Client: The target is FliT, the flagella biosynthesis chaperone for FliD, from an unclassified Shewanella: MQNIIEQLADVNNNILLVLEKIDKLIPDDEESALLVSELQTFIDQRETCLQALVIDDEFTDADFLLKQQHLTQQIMTQASKVMAECQTRIQGNKNTNRQISAYKAIESNR

The starting minibinder is: NIPQLKELKQVPQILEVLEKIGFKLNSKVIKLIEAKPDDGDKEAKRKIKIYKAAIKEGKKSVKEIQAQIKELEDQIAELEAN

Structure prediction before any mutation:
Amino acid sequence: MQNIIEQLADVNNNILLVLEKIDKLIPDDEESALLVSELQTFIDQRETCLQALVIDDEFTDADFLLKQQHLTQQIMTQASKVMAECQTRIQGNKNTNRQISAYKAIESNR
Amino acid sequence: NIPQLKELKQVPQILEVLEKIGFKLNSKVIKLIEAKPDDGDKEAKRKIKIYKAAIKEGKKSVKEIQAQIKELEDQIAELEAN
Repeated sequence: MQNIIEQLADVNNNILLVLEKIDKLIPDDEESALLVSELQTFIDQRETCLQALVIDDEFTDADFLLKQQHLTQQIMTQASKVMAECQTRIQGNKNTNRQISAYKAIESNR
Repeated sequence: NIPQLKELKQVPQILEVLEKIGFKLNSKVIKLIEAKPDDGDKEAKRKIKIYKAAIKEGKKSVKEIQAQIKELEDQIAELEAN
């Protein structure tokens, strides 16, 4: 039980560090994609630790579990920000292509 | 762009894992606070109210993220069709 709590603290710190790196590295798409893969690994490790506490009938610290749920929501918010920023880059490319096509059409009709 | 599309697909998988464990955490918190009923214990009743409010707010936030993922799935389908 104490080892799981220490592992959880370590993986939580790693998740927050990876999310901070992703925030600083946009718009480097290739490095961001590698960090998202690393994030997934830490999220899976976190899930394993939390699952062990959830199924342990002798673990009864509701305040600790609620703290972990608050952190889960924080991580979800930061990950959805990564998703939204990626969508913005894709939408920006689409809008640029439309503007170029519209400009070419106007120039041709001169 | 291929790297942006790969990243965009991977983040919803991460969010699904977080949603699943969040549900399990909430379920155990409720189970723990309901397993210790104390007739007339105002502090226990206050904690239960606080915990339920926190769970309700978290469910609202998850619903908003799920709507974003659904919109994203439409964008991915459009990109892959081209």

Consultant: All the structures and binding outcomes here are computer predictions, not measurements.

Client: What does S61I do? Binder S61, in helix 2, has no stable contact with the target.

Consultant: It gives a large predicted gain and becomes the baseline. I61 makes no lasting contact either, but the binder shifts on the target. The benefit may be indirect, since the contacts don't explain it.

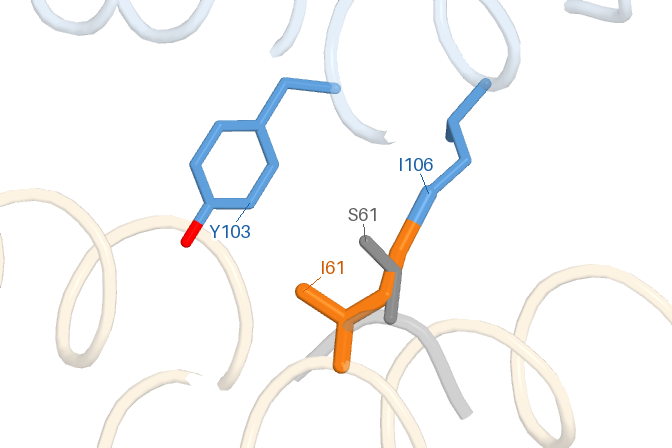
S61I near target Y103 and I106, with the old binder overlaid on the new pose, the old side chain gray, the new one orange and the target's residues blue. Only one of the repeated predictions is pictured each time, with dashes for its possible hydrogen bonds; the description keeps to bonds found in a majority of the models.

Client: What about Q4L, E7D and L25D together, in helix 1? Binder Q4 hydrogen-bonds to target D29, E7 bonds to target S32 and forms a salt bridge with R89, and L25 lies against target L50, L65, Q68 and Q69.

Consultant: This variant is predicted to bind much worse. The pose moves, L4 loses the hydrogen bond, D7 has no stable partner, and D25 only grazes target V54. Putting a charge into a partly nonpolar patch could be costly, though no mutation is isolated here.

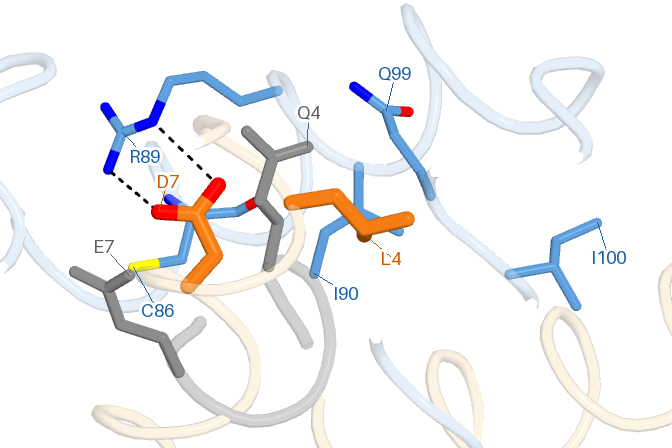
E7D and Q4L with target C86, R89, I90, Q99 and I100.

Client: And G22A? That glycine in helix 1 just brushes target Q69.

Consultant: It is predicted to weaken binding. A22 only skims target T72, while binder N26 gains a hydrogen bond to target Q69. Alanine usually stabilizes a helix, and these contacts offer no clear reason for the loss.

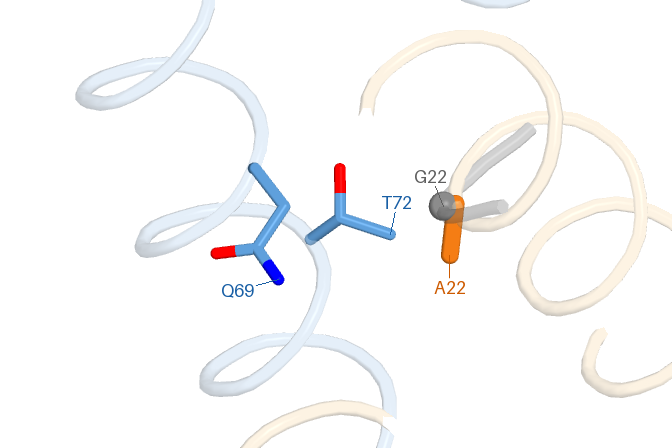
G22A with target Q69 and T72.

Client: Suppose we combine E7L, L18S and Q68I. Binder E7 has its polar links, L18 nestles among target I43, T72, I75 and M76, and Q68 in helix 2 grazes target M83.

Consultant: The result is a large predicted loss. L7 still touches target S32, A33 and V36 but loses the polar links, S18 keeps only target M76, and I68 brushes target Q99. Small, polar serine probably leaves a hydrophobic pocket underfilled, although the other mutations may contribute.

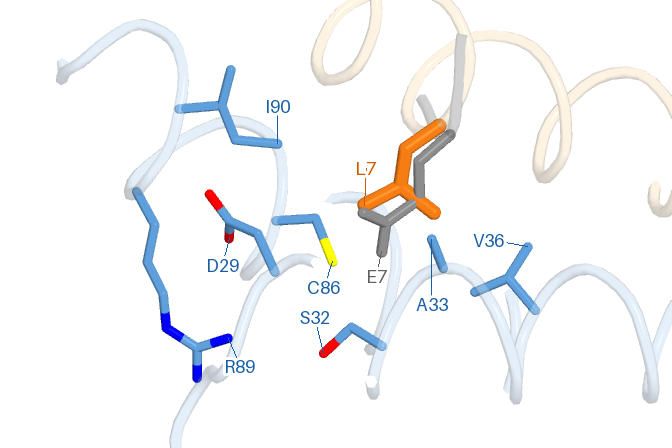
E7L with target D29, S32, A33, V36, C86, R89 and I90.

Client: How does E57K fare? Binder E57, in helix 2, has no regular partner on the target.

Consultant: It is predicted to bind worse. K57 finds no partner either, so the contacts give no explanation. Reversing the charge might disturb the binder's own electrostatics.

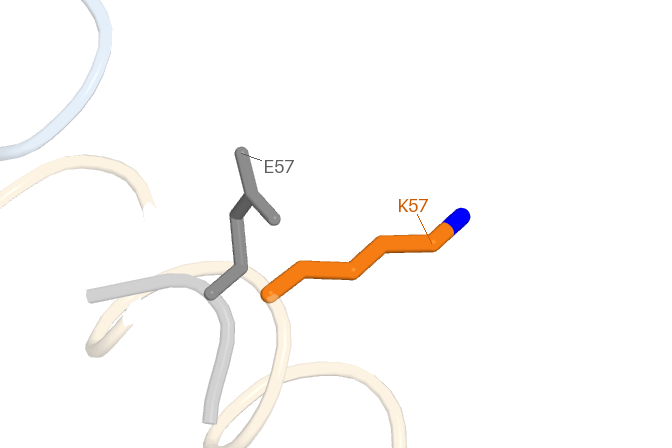
E57K, with no target residue close enough to draw.

Client: What happens with L15K? Binder L15, midway along helix 1, rests on target M76, A79 and M83.

Consultant: Predicted binding weakens sharply. K15 hardly reaches target M83, the pose shifts, and binder E7 loses its hydrogen bond to target S32. This nonpolar surface probably cannot compensate for stripping water from a charged lysine.

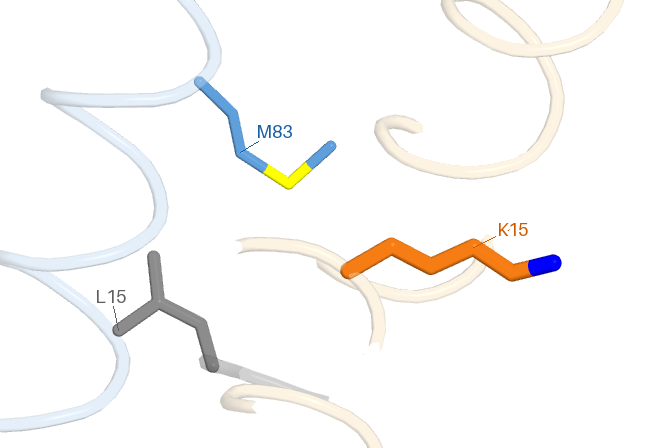
L15K with target M83.

Client: What about P12F, E19Y and N26Y, all in helix 1? Binder P12 touches target M83, E19 touches target M76, and N26 grazes target Q69.

Consultant: Together they are predicted to strengthen binding, and they join S61I in the baseline. F12 and Y19 keep the same methionine partners, while Y26 lies against target L66 and Q69 and hydrogen-bonds to Q73. Aromatic rings suit methionine's polarizable side chain, and removing proline may steady the helix, but no single mutation can take the credit.

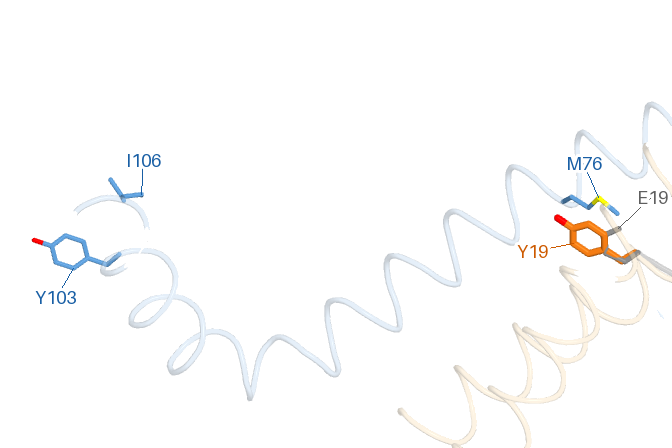
E19Y with target M76, Y103 and I106.

Client: And K24I? Binder K24 forms a salt bridge with target E47, hydrogen-bonds to Q51 and touches V54.

Consultant: Predicted binding is about the same, so K24 stays. I24 keeps contact with target Q51 and V54 without the polar links. Those may be worth little because water competes for them.

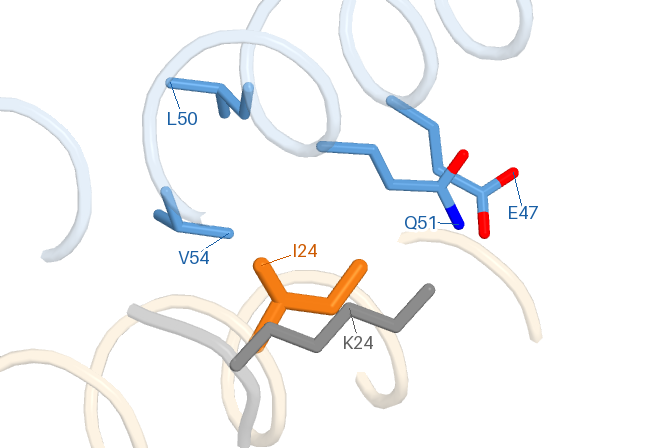
K24I with target E47, L50, Q51 and V54.

Client: Take I14W, G22Q and L32F. Binder I14 sits against target L39, Q40 and I43, G22 brushes target Q69, and L32 meets target T60 and A62.

Consultant: That variant brings a large predicted loss. W14 adds target V36, Q22 bonds to the backbone of target Q69, and F32 adds target L65. However, binder Q10 and Q13 lose hydrogen bonds to target S37 and Q40, respectively. The extra bulk may disturb the fit despite the added contacts.

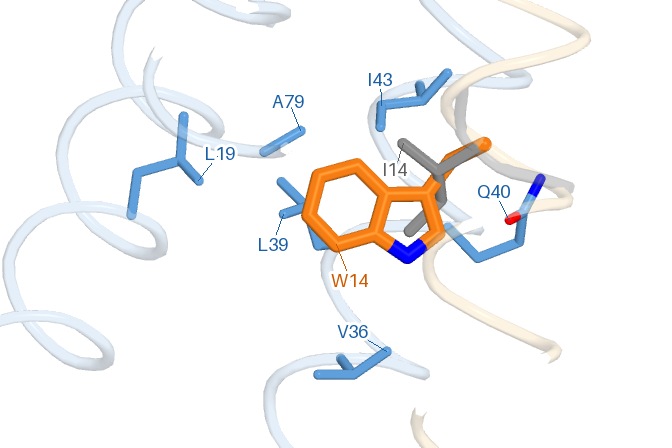
I14W with target L19, V36, L39, Q40, I43 and A79.

Client: What of L8V, F12P and K28E? Binder L8 touches target M83, C86, Q87 and I90, F12 touches target M83, and K28 hydrogen-bonds to the backbone of target V54, D56 and F59.

Consultant: The combination is predicted to bind worse. V8 retains only target I90, P12 still meets target M83, and E28 loses the backbone bonds. Glutamate cannot donate to carbonyl oxygens as lysine does, but the shorter valine or the restored proline could also be responsible.

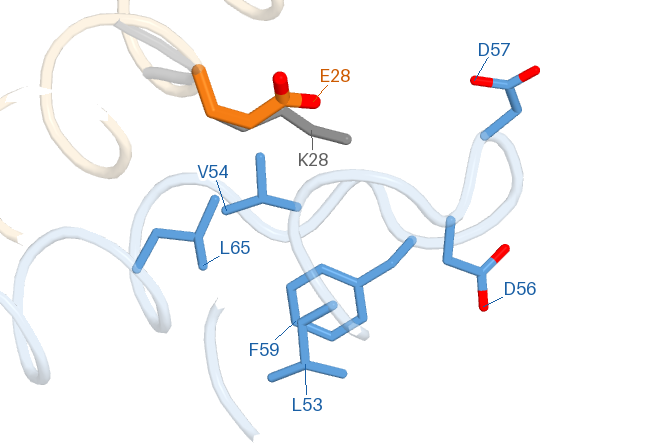
K28E with target L53, V54, D56, D57, F59 and L65.

Client: How about Q4K, Q10L and L18Y? Binder Q4 bonds to target D29, Q10 bonds to target S37 and Q40, and L18 occupies the pocket beside target I43.

Consultant: They are predicted to weaken binding greatly. K4 lands near the like charge of target R89, L10 gives up its hydrogen bonds, and Y18 reaches target R46 and bonds to it. Repulsion, lost polar contacts and crowding in the pocket are all plausible causes.

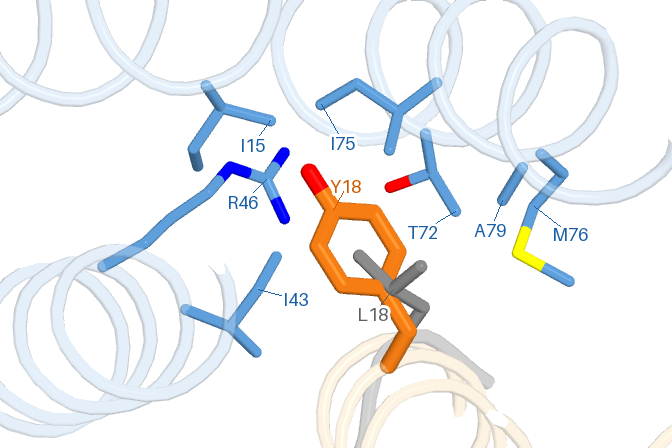
L18Y with target I15, I43, R46, T72, I75, M76 and A79.

Client: And E7I, I14D and G22Q? Binder E7 pairs with target S32 and R89, I14 touches target L39, Q40 and I43, and G22 skims target Q69.

Consultant: There is little predicted change, and the baseline stands. I7 lies against target S32, A33 and V36, D14 keeps target Q40 and I43, and Q22 hydrogen-bonds to target Q69 and touches M76. Positions 7 and 14 seem fairly tolerant, unless the new glutamine offsets losses there.

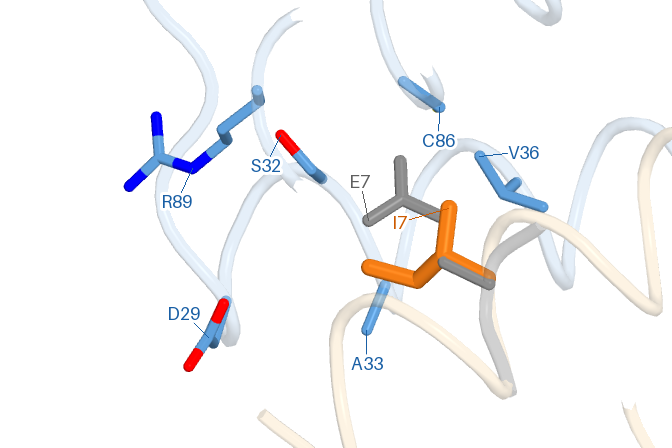
E7I with target D29, S32, A33, V36, C86 and R89.

Client: What does I14V do alone, where the binder's isoleucine meets target L39, Q40 and I43?

Consultant: It leaves predicted binding essentially unchanged and is not adopted. V14 reaches the same residues, so isoleucine's extra carbon appears dispensable.

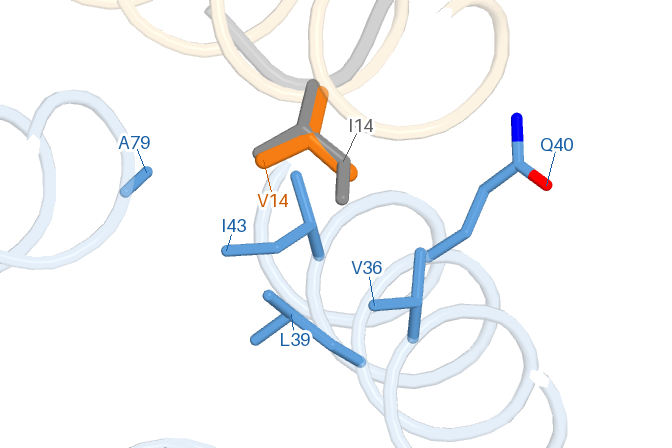
I14V with target V36, L39, Q40, I43 and A79.

Client: Suppose I14V comes with L18F and Y51M. Binder I14 and L18 both touch target I43, and Y51 in helix 2 leans on target L66.

Consultant: Then there is a large predicted loss. V14 loses target L39, F18 extends to target R46, and M51 only brushes target L66 and I106. Since I14V alone is neutral, suspicion falls on the ring gained at 18 or the one lost at 51.

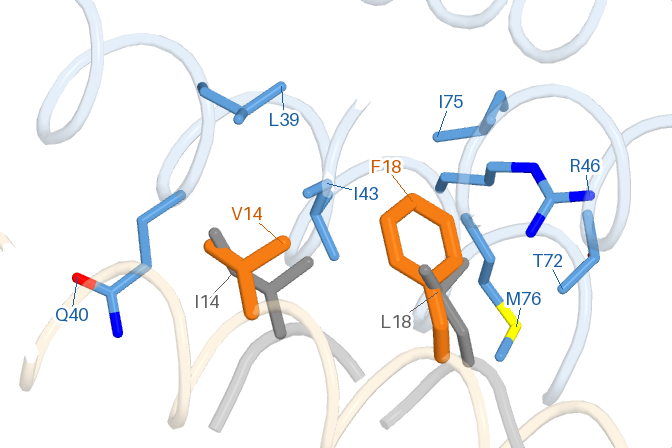
L18F and I14V with target L39, Q40, I43, R46, T72, I75 and M76.

Client: What about Y26F? Binder Y26 rests on target L66 and Q69 and hydrogen-bonds to Q73.

Consultant: The prediction hardly moves, and Y26 stays. F26 keeps the contacts with target L66 and Q69 but lacks the hydrogen bond, suggesting that the hydroxyl adds little.

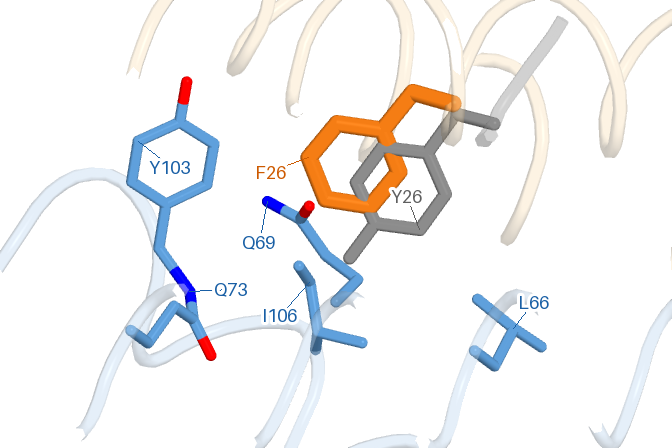
Y26F with target L66, Q69, Q73, Y103 and I106.

Client: And L15A, L18R and I21V? Binder L15 touches target A79 and M83, L18 fills its pocket, and I21 meets target E47 and L50.

Consultant: This variant is predicted to bind far worse. A15 touches target Y103 instead, R18 loses target I43 and I75 and bonds to the backbone of R110, and V21 loses target L50. Binder L8 also leaves its patch around target C86. Shrinking or charging these side chains probably undermines the hydrophobic face of helix 1.

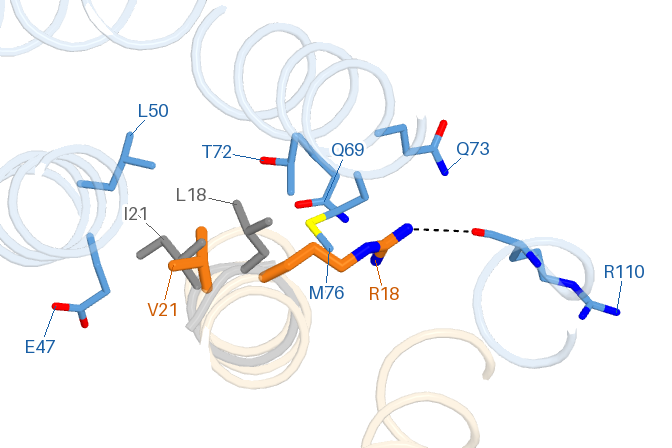
L18R and I21V with target E47, L50, Q69, T72, Q73, M76 and R110.

Client: How does N1S fare? Binder N1, in the loop at the start of the chain, grazes target I90.

Consultant: It makes no real difference to predicted binding and is not kept. S1 has no stable contact, which fits an end residue that contributes little.

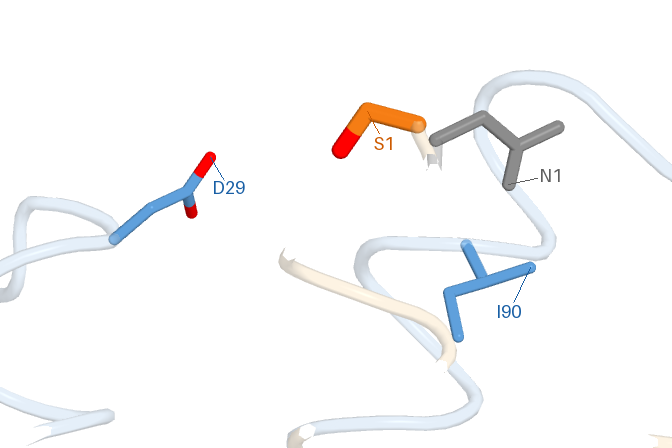
N1S with target D29 and I90.

Client: What about L18F by itself, replacing the leucine among target I43, T72, I75 and M76?

Consultant: That alone causes a large predicted loss. F18 touches the same residues, but binder Q13 and Y26 lose their hydrogen bonds to target Q40 and Q73, and binder V11 loses target V82. The rigid ring probably fits poorly and unsettles the helix. Serine, tyrosine and arginine here also accompany large predicted losses, so the pocket seems to select for shape as well as hydrophobicity.

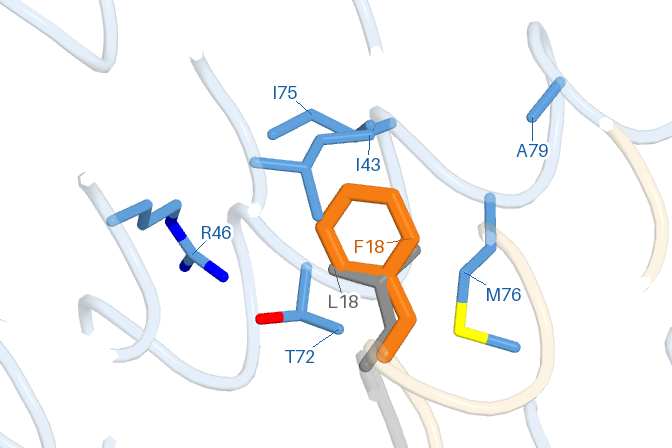
L18F with target I43, R46, T72, I75, M76 and A79.

Client: And E7D alone? Binder E7 bonds to target S32, touches A33, V36 and C86, and forms a salt bridge with R89.

Consultant: Predicted binding stays about level, and E7 remains. The shorter D7 keeps only the hydrogen bond to target S32, so the salt bridge looks expendable. That points toward Q4L or L25D in the earlier variant containing E7D, though the baseline differs.

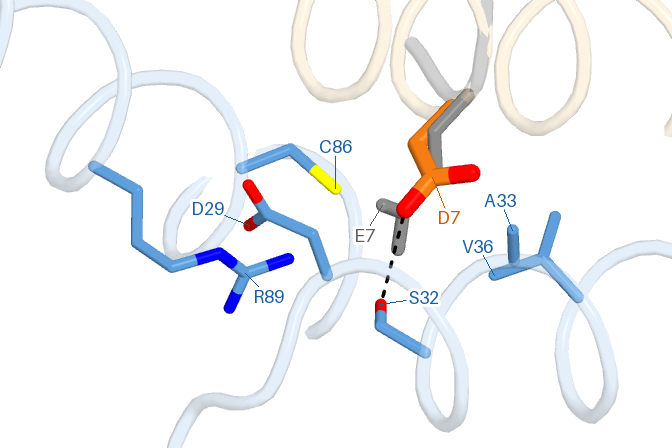
E7D with target D29, S32, A33, V36, C86 and R89.

Client: Which design is best overall?

Consultant: The one carrying S61I, P12F, E19Y and N26Y. It is predicted to bind much better than the start, with a confidently modelled interface: NIPQLKELKQVFQILEVLYKIGFKLYSKVIKLIEAKPDDGDKEAKRKIKIYKAAIKEGKKIVKEIQAQIKELEDQIAELEAN

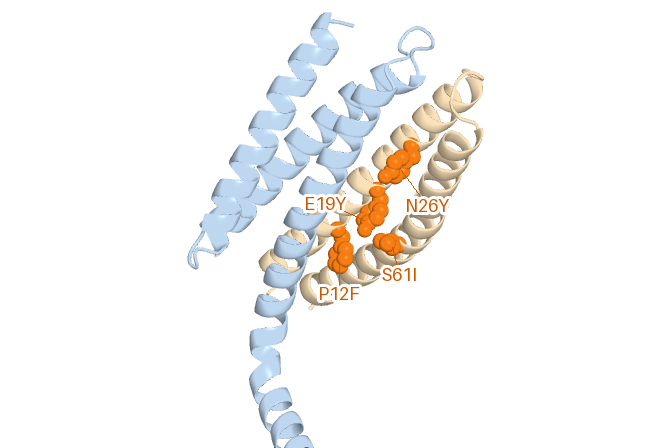
The final complex, with the target pale blue, the binder pale orange and the side chains that differ from the start as orange spheres.

Client: So what does this target want from a binder?

Consultant: The predictions favor a long helix with an aliphatic face. The clearest preferences are binder L15, against target A79 and M83, and L18, among target I43, T72, I75 and M76. Binder L8, I21 and L25 extend that face, and K28 bonds to the target's backbone, though these are changed only in combinations.

They also favor isoleucine at binder position 61, despite its lack of steady contact, and aromatics at 12, 19 and 26 as a group, against target M83, M76 and L66. Binder positions 1, 7, 14 and 24 tolerate some substitutions, and the salt bridges at 7 and 24 seem optional.

They disfavor lysine at 15, a ring at 18 and, for unclear reasons, G22A and E57K. Along the nonpolar face, a close fit seems to matter more than extra bulk or extra contacts.